# Reviewing a minibinder against a Bradyrhizobium tetratricopeptide repeat protein

An arginine marked one end of the binding site on this target, a tetratricopeptide repeat protein from Bradyrhizobium. It sat among charged residues, beside a stretch of mostly nonpolar helical surface. The binder was a helical protein of 92 residues.

Target sequence, possibly a single domain: MDPRKRRVGAASYERIRRFDLADQAYAQAIRLGGETVQILNDQGYSYMLRGNLSAARRKFEKAYSLDPGNPVIANNLELLNGSRRFIERPPNNQP

Starting binder: MSLEEVLDEQIENVLKAAEKAKNNPKKASYLYILAALLALADLPVDDEAARKAMIETAEAFYEKVSSSSDSSKEEIELAEKALNLVYSASKS

Folding the sequences together gives this model.
Amino acid sequence: MDPRKRRVGAASYERIRRFDLADQAYAQAIRLGGETVQILNDQGYSYMLRGNLSAARRKFEKAYSLDPGNPVIANNLELLNGSRRFIERPPNNQP
Amino acid sequence: MSLEEVLDEQIENVLKAAEKAKNNPKKASYLYILAALLALADLPVDDEAARKAMIETAEAFYEKVSSSSDSSKEEIELAEKALNLVYSASKS
């Protein structure tokens, strides 16, 4: 480990280490059980935590393509759309 | 022991369990996913719906481990502790 990187805030290194661990664990899960809708969905949440909404969207969209109409994945895409501060939804979709 | 140190210890334990379970790829995959969720558990989530969804995912994968017919008592206890830490970390 580069000693100069220890002078950056410890919280920053801890976040990076946690994302590296999560990415390695997802990679192992994919290698063993395949790239499933649930794994893609979890990866999407991980990218949201990193603030990478475009990567999160790509993961959720891939999950949706594997299981079209999945309400969990549809809600996740809606969550990303809601973070844009406005929703152009048809009114007749309300319960 | 701090929450961060407890999380790090449990992540390592779950990863070791996942590696030992590689002869059952589905169970090993579930354990790896729980380790990933633990790694992210104390990071802030800006949206309450996203936080709830991450917790529900951890609950789902705990259920997959605990309901598997070949899961040992030790594996089920590790998954349960992982879920409880996700709950604890999500409140901080």

All structures and outcomes described here were computed from models of the interface, and none was measured.

That arginine, target R18, formed salt bridges with binder D8 and D42. The binder's second helix lay along the target from F19 to L32, while its third met target Q38, Y45 and L49. Each mutant was compared with the parent sequence, the best design up to that point.

## 1. F61N

Binder F61, in helix 3, rested against target Q38. With asparagine in its place, predicted binding was stronger, and the change was kept.

N61 made no lasting target contact. Binder A50 gained packing against target Y45, while binder V45 and M54 left target L49. A phenyl ring may have been a poor partner for the polar glutamine, but the contacts did not clearly explain the gain.

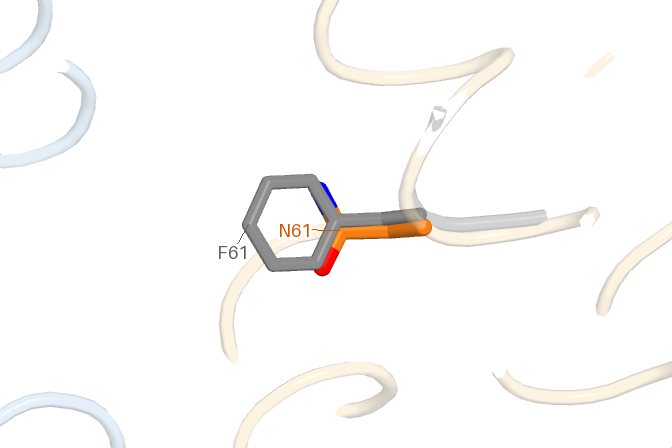
F61N, with the old binder laid onto the new pose, the old side chain gray and the new orange; target residues, blue in close-ups, are too distant to be drawn. Only one of the repeated predictions is pictured each time, with dashes for its possible hydrogen bonds; a bond that most other predictions lack is treated as absent in the text.

## 2. A39D

In helix 2, binder A39 touched target A22 and hydrogen-bonded through its backbone to target R18. Aspartate here sharply decreased predicted affinity.

D39 kept both contacts, reached target L21 and bonded to the backbone of A22. These additions probably could not repay the cost of stripping water from a carboxylate among nonpolar side chains.

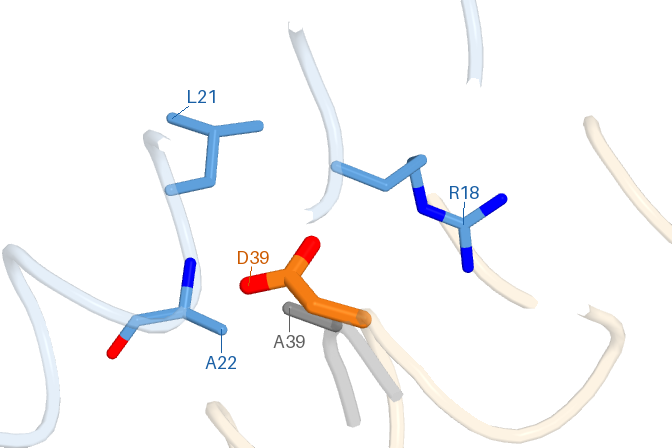
A39D beside target R18, L21 and A22.

## 3. A28L

Leucine replaced binder A28, a helix 2 residue that only grazed target L32. This mutant was expected to be a much weaker binder.

It could not be placed reliably on the target. There may have been too little room for a long, branched side chain.

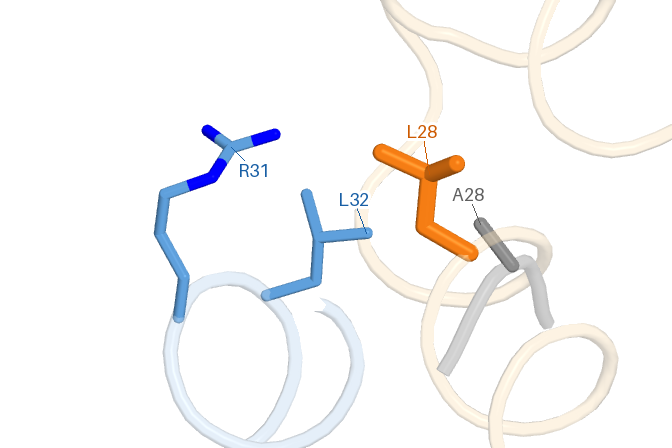
A28L laid onto the parent's pose, near target R31 and L32.

## 4. L40E

Binder L40, in helix 2, nestled among target F19, A22 and S46. When it became glutamate, computed binding went down steeply.

No dependable binding arrangement emerged. The likely cause was the introduction of a charge into a largely hydrophobic patch.

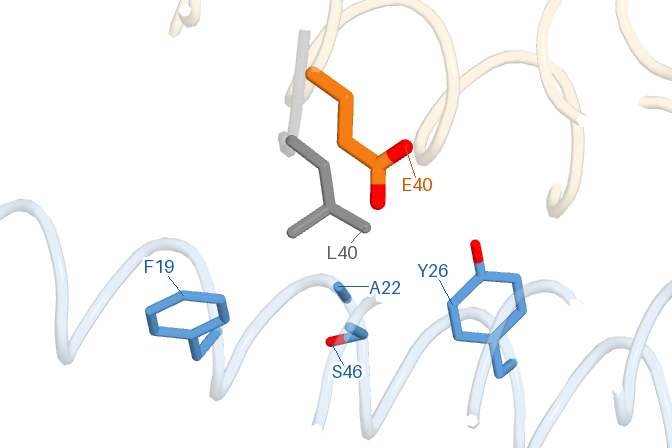
L40E overlaid on the parent's pose, with target F19, A22, Y26 and S46.

## 5. S29F

Binder S29, also in helix 2, lay against target A29 and hydrogen-bonded to its backbone. Phenylalanine left predicted affinity about the same, so serine stayed.

The ring covered target A29, G33 and I39, but the hydrogen bond disappeared, and binder K22 and P25 lost touch with target L32. Gains and losses apparently cancelled.

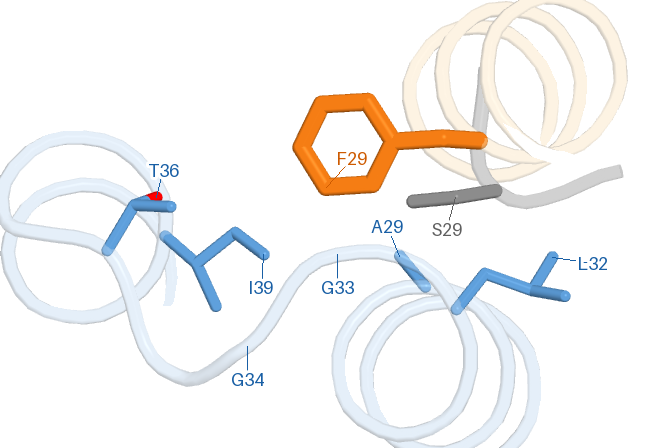
S29F with target A29, L32, G33 and I39.

## 6. T57S

This change removed a methyl group from binder T57, which leaned on target Q38 from helix 3. Predicted affinity increased, and S57 entered the parent sequence.

The serine hydrogen-bonded to target D42. Elsewhere, binder E4 met target E14 and binder V45 regained target L49, although binder A39 left target A22. The smaller side chain may have let its hydroxyl turn toward the carboxylate.

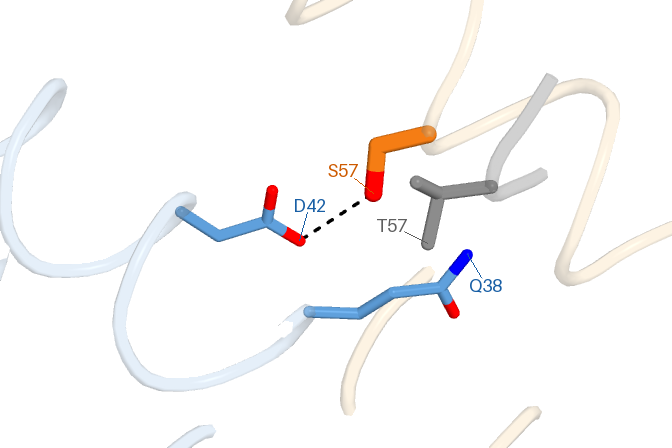
T57S with target Q38 and D42.

## 7. A49P

Binder A49, in helix 3, had only marginal contact with target Y45 and L79. Computed binding held roughly steady with proline, which was not adopted.

P49 just brushed L79. Binder I11 lost its packing on target R18, as did binder A50 on target Y45. Position 49 seemed peripheral enough to tolerate the change.

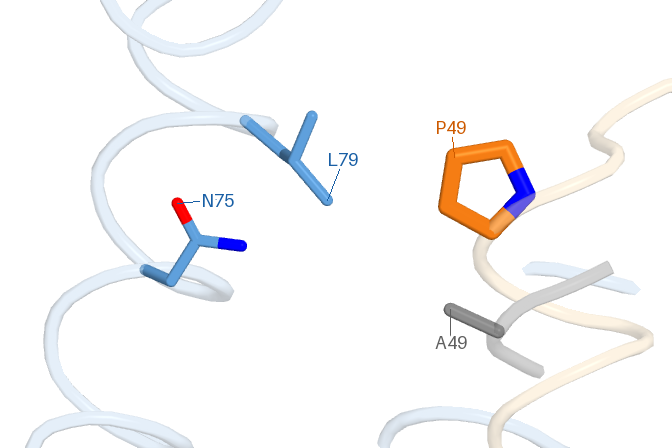
A49P near target N75 and L79.

## 8. L40T

Threonine replaced binder L40, which in this parent sequence contacted target F19, A22, S46 and L49. Predicted binding was far weaker.

The binder adopted a different pose, with T40 against target G9 and Y13 and hydrogen-bonded to S12. Threonine was presumably too short and polar to hold the original patch.

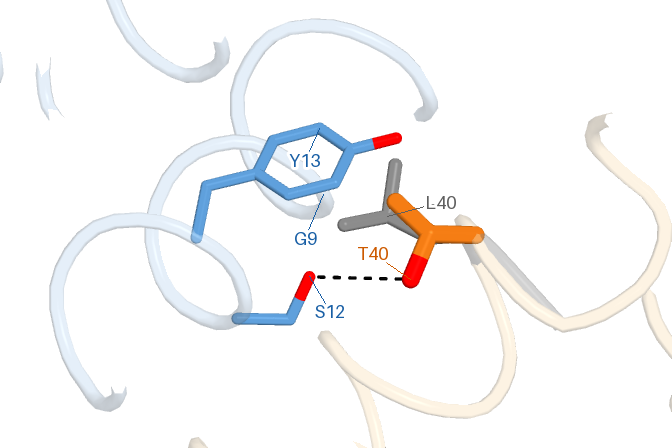
L40T with target G9, S12 and Y13, the old binder laid onto the new pose.

## 9. D8T, D42Q and S57Y

Binder D8, in helix 1, formed salt bridges with target R17 and R18, and binder D42, in helix 2, paired with R18 too. Binder S57 bonded to the target's own D42. Changing all three greatly decreased predicted affinity.

T8 only skimmed target E14, and Q42 made a hydrogen bond to R18. Y57 lay against target Q38, N41 and D42, bonding to N41. The lost salt bridges were a plausible cause, though the tyrosine's bulk could also have contributed.

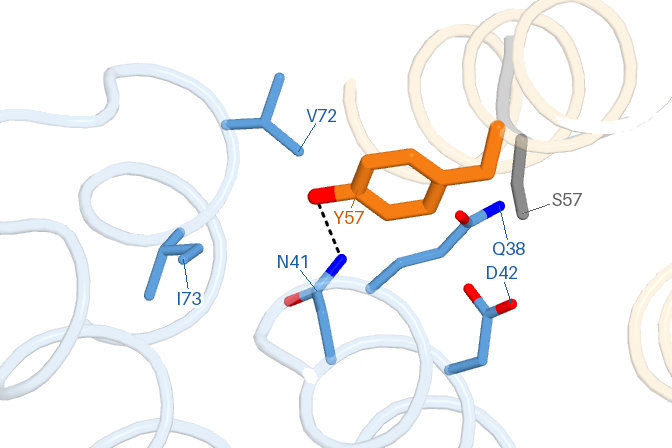
S57Y among target Q38, N41, D42, V72 and I73.

## 10. D8Y

Here binder D8 alone was replaced. Besides bridging target R17 and R18, it sat near the similarly charged target E14. With tyrosine, computed binding fell a long way.

The model found no trustworthy placement. This suggested that pairing with the arginines outweighed any repulsion from E14, or that the ring did not fit.

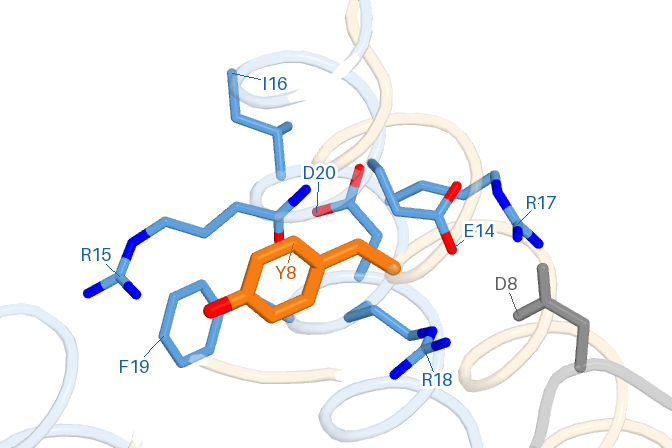
D8Y laid onto the parent's pose, with target E14 through D20.

## 11. A28V

Binder A28, at the edge of target L32, became valine. Predicted binding was weaker, and alanine remained.

V28 packed against L32, but binder K22 lost its contact there. Valine cost less than leucine had, consistent with a penalty that grew with side-chain size.

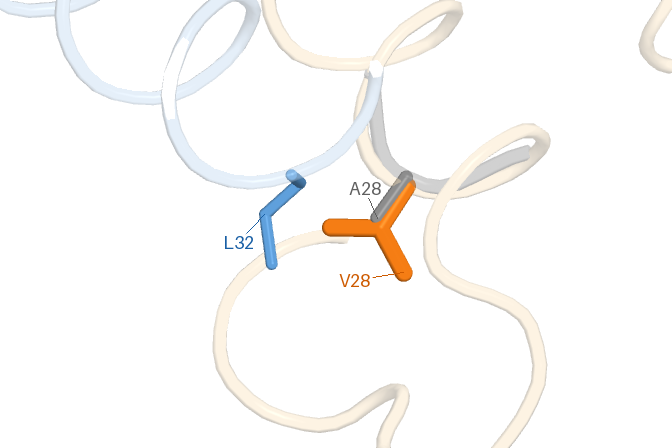
A28V next to target L32.

## 12. E4Y, L37K and L38E

Binder E4, in helix 1, lay against target E14 despite their like charges, and its backbone bonded to target R18. In helix 2, binder L37 lightly touched target Y26 and D42, and binder L38 grazed R18. The triple mutant was expected to be a far weaker binder.

The pose shifted. K37 formed a salt bridge with target D42, while Y4 and E38 scarcely reached target D20 and R18, respectively. Binder K22 and P25 came away from target L32. Replacing two leucines with charges may have disturbed the binder's own packing, but no change was tested alone.

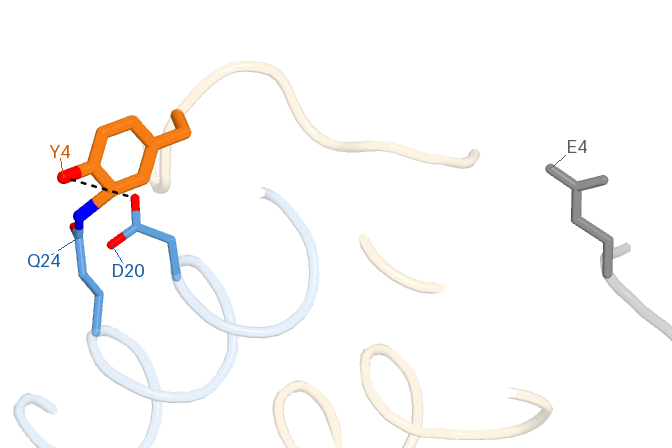
E4Y near target D20 and Q24, the old binder laid onto the new pose.

## 13. L43Y, P44A and D47F

Late in helix 2, binder L43 rested on target R15 and F19, and binder P44 brushed target R15 and L49. Binder D47, in the following loop, hardly met target L79. Computed binding went up with the three changes, and all were carried forward.

Y43 packed against target R15 and R18 and hydrogen-bonded to the R15 backbone. A44 settled on target L49, and F47 covered target M48, L49 and L79. Binder L40, V45 and M54 gave up L49, while binder A50 gained it. Fuller coverage of this nonpolar patch and the new hydrogen bond probably helped, though the contributions could not be separated.

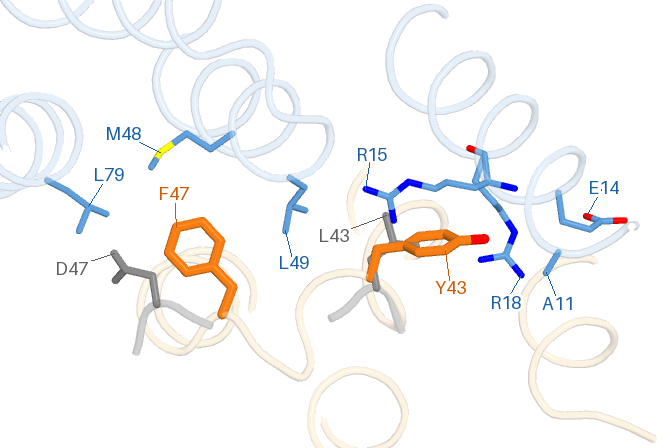
L43Y and D47F with target R15, R18, M48, L49 and L79.

## 14. L40I

Binder L40, now touching target F19, A22 and S46, was exchanged for its isomer. Predicted affinity was essentially unchanged, and the parent sequence kept leucine.

I40 held F19 and S46 but not A22. Unlike glutamate or threonine, it preserved the hydrophobic bulk this position appeared to need.

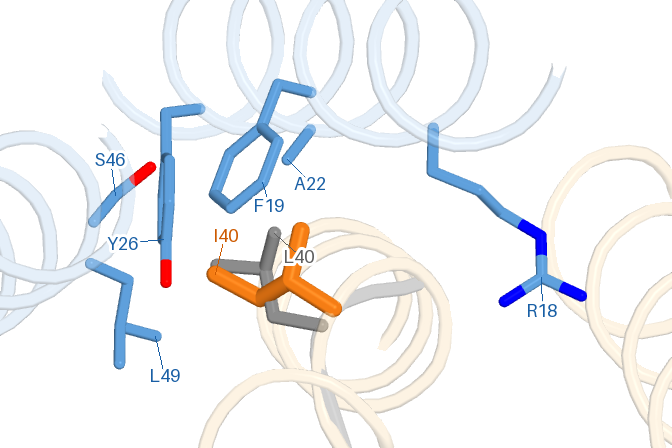
L40I among target F19, A22, Y26, S46 and L49.

## 15. V6E, A39S and S88L

Binder V6, in helix 1, and S88, in helix 4, had no consistent target contact. Binder A39 packed against target R18 and bonded to it through its backbone. Together, these changes made predicted binding much weaker.

The binder shifted, and its L7 and I11 left R18. S39 touched target R18 and A22 without the backbone bond, while E6 and L88 stayed off the interface. Polarity at position 39 may have hurt again, but the other changes could have unsettled the fold.

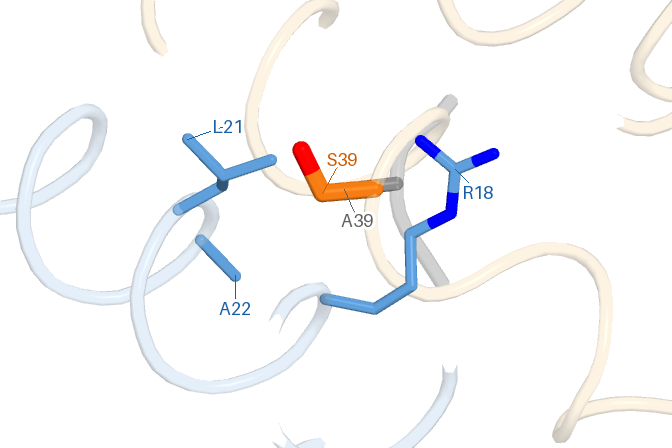
A39S beside target R18, L21 and A22.

## 16. A60S

Binder A60, in helix 3, made no persistent contact with the target. Serine left computed binding about level and was not retained.

S60 hydrogen-bonded to target Q38, perhaps merely replacing a bond to water.

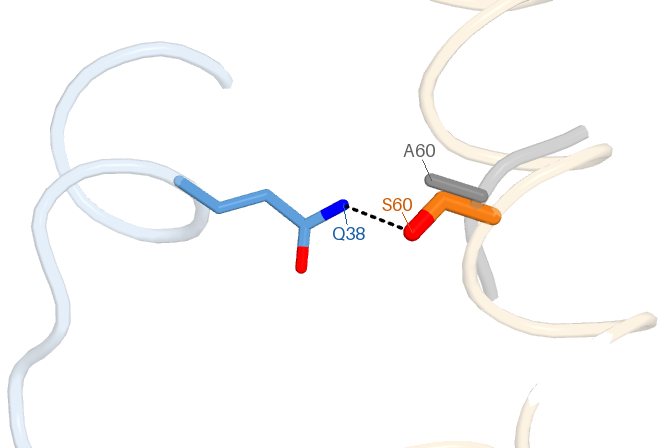
A60S with target Q38.

## What the target wanted from a binder

The best design was mutant 13, carrying F61N, T57S, L43Y, P44A and D47F. Its interface was modelled with confidence, and its predicted binding was far stronger than that of the starting binder.

Final binder: MSLEEVLDEQIENVLKAAEKAKNNPKKASYLYILAALLALADYAVDFEAARKAMIESAEANYEKVSSSSDSSKEEIELAEKALNLVYSASKS

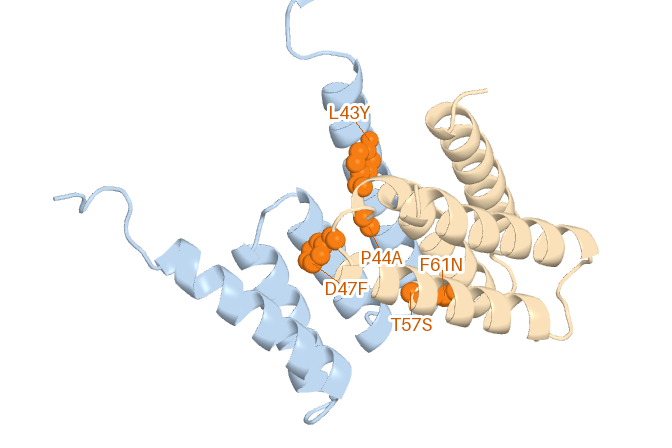
The whole final complex, with the target pale blue, the binder pale orange and side chains that differ from the start as orange spheres.

The predictions favored surrounding target R18, with acids at binder positions 8 and 42 and packing from binder L7, I11, A39 and Y43. Along helix 2, they favored leucine or isoleucine at position 40, against target F19, and alanine at 28 and 39. Binder Y32, I33 and A36 covered the adjoining surface but were never varied.

Further along the binder, they favored Y43, A44 and F47 as a set, spanning target R15 and the nonpolar patch around L49. Serine at 57 suited target D42, and asparagine was preferred to phenylalanine at 61.

The predictions argued against charge at binder positions 39 and 40, a small polar residue at 40, added bulk at 28 and giving up the salt bridges to the arginines. Extra contacts alone, as at positions 29 and 60, did not ensure higher predicted affinity.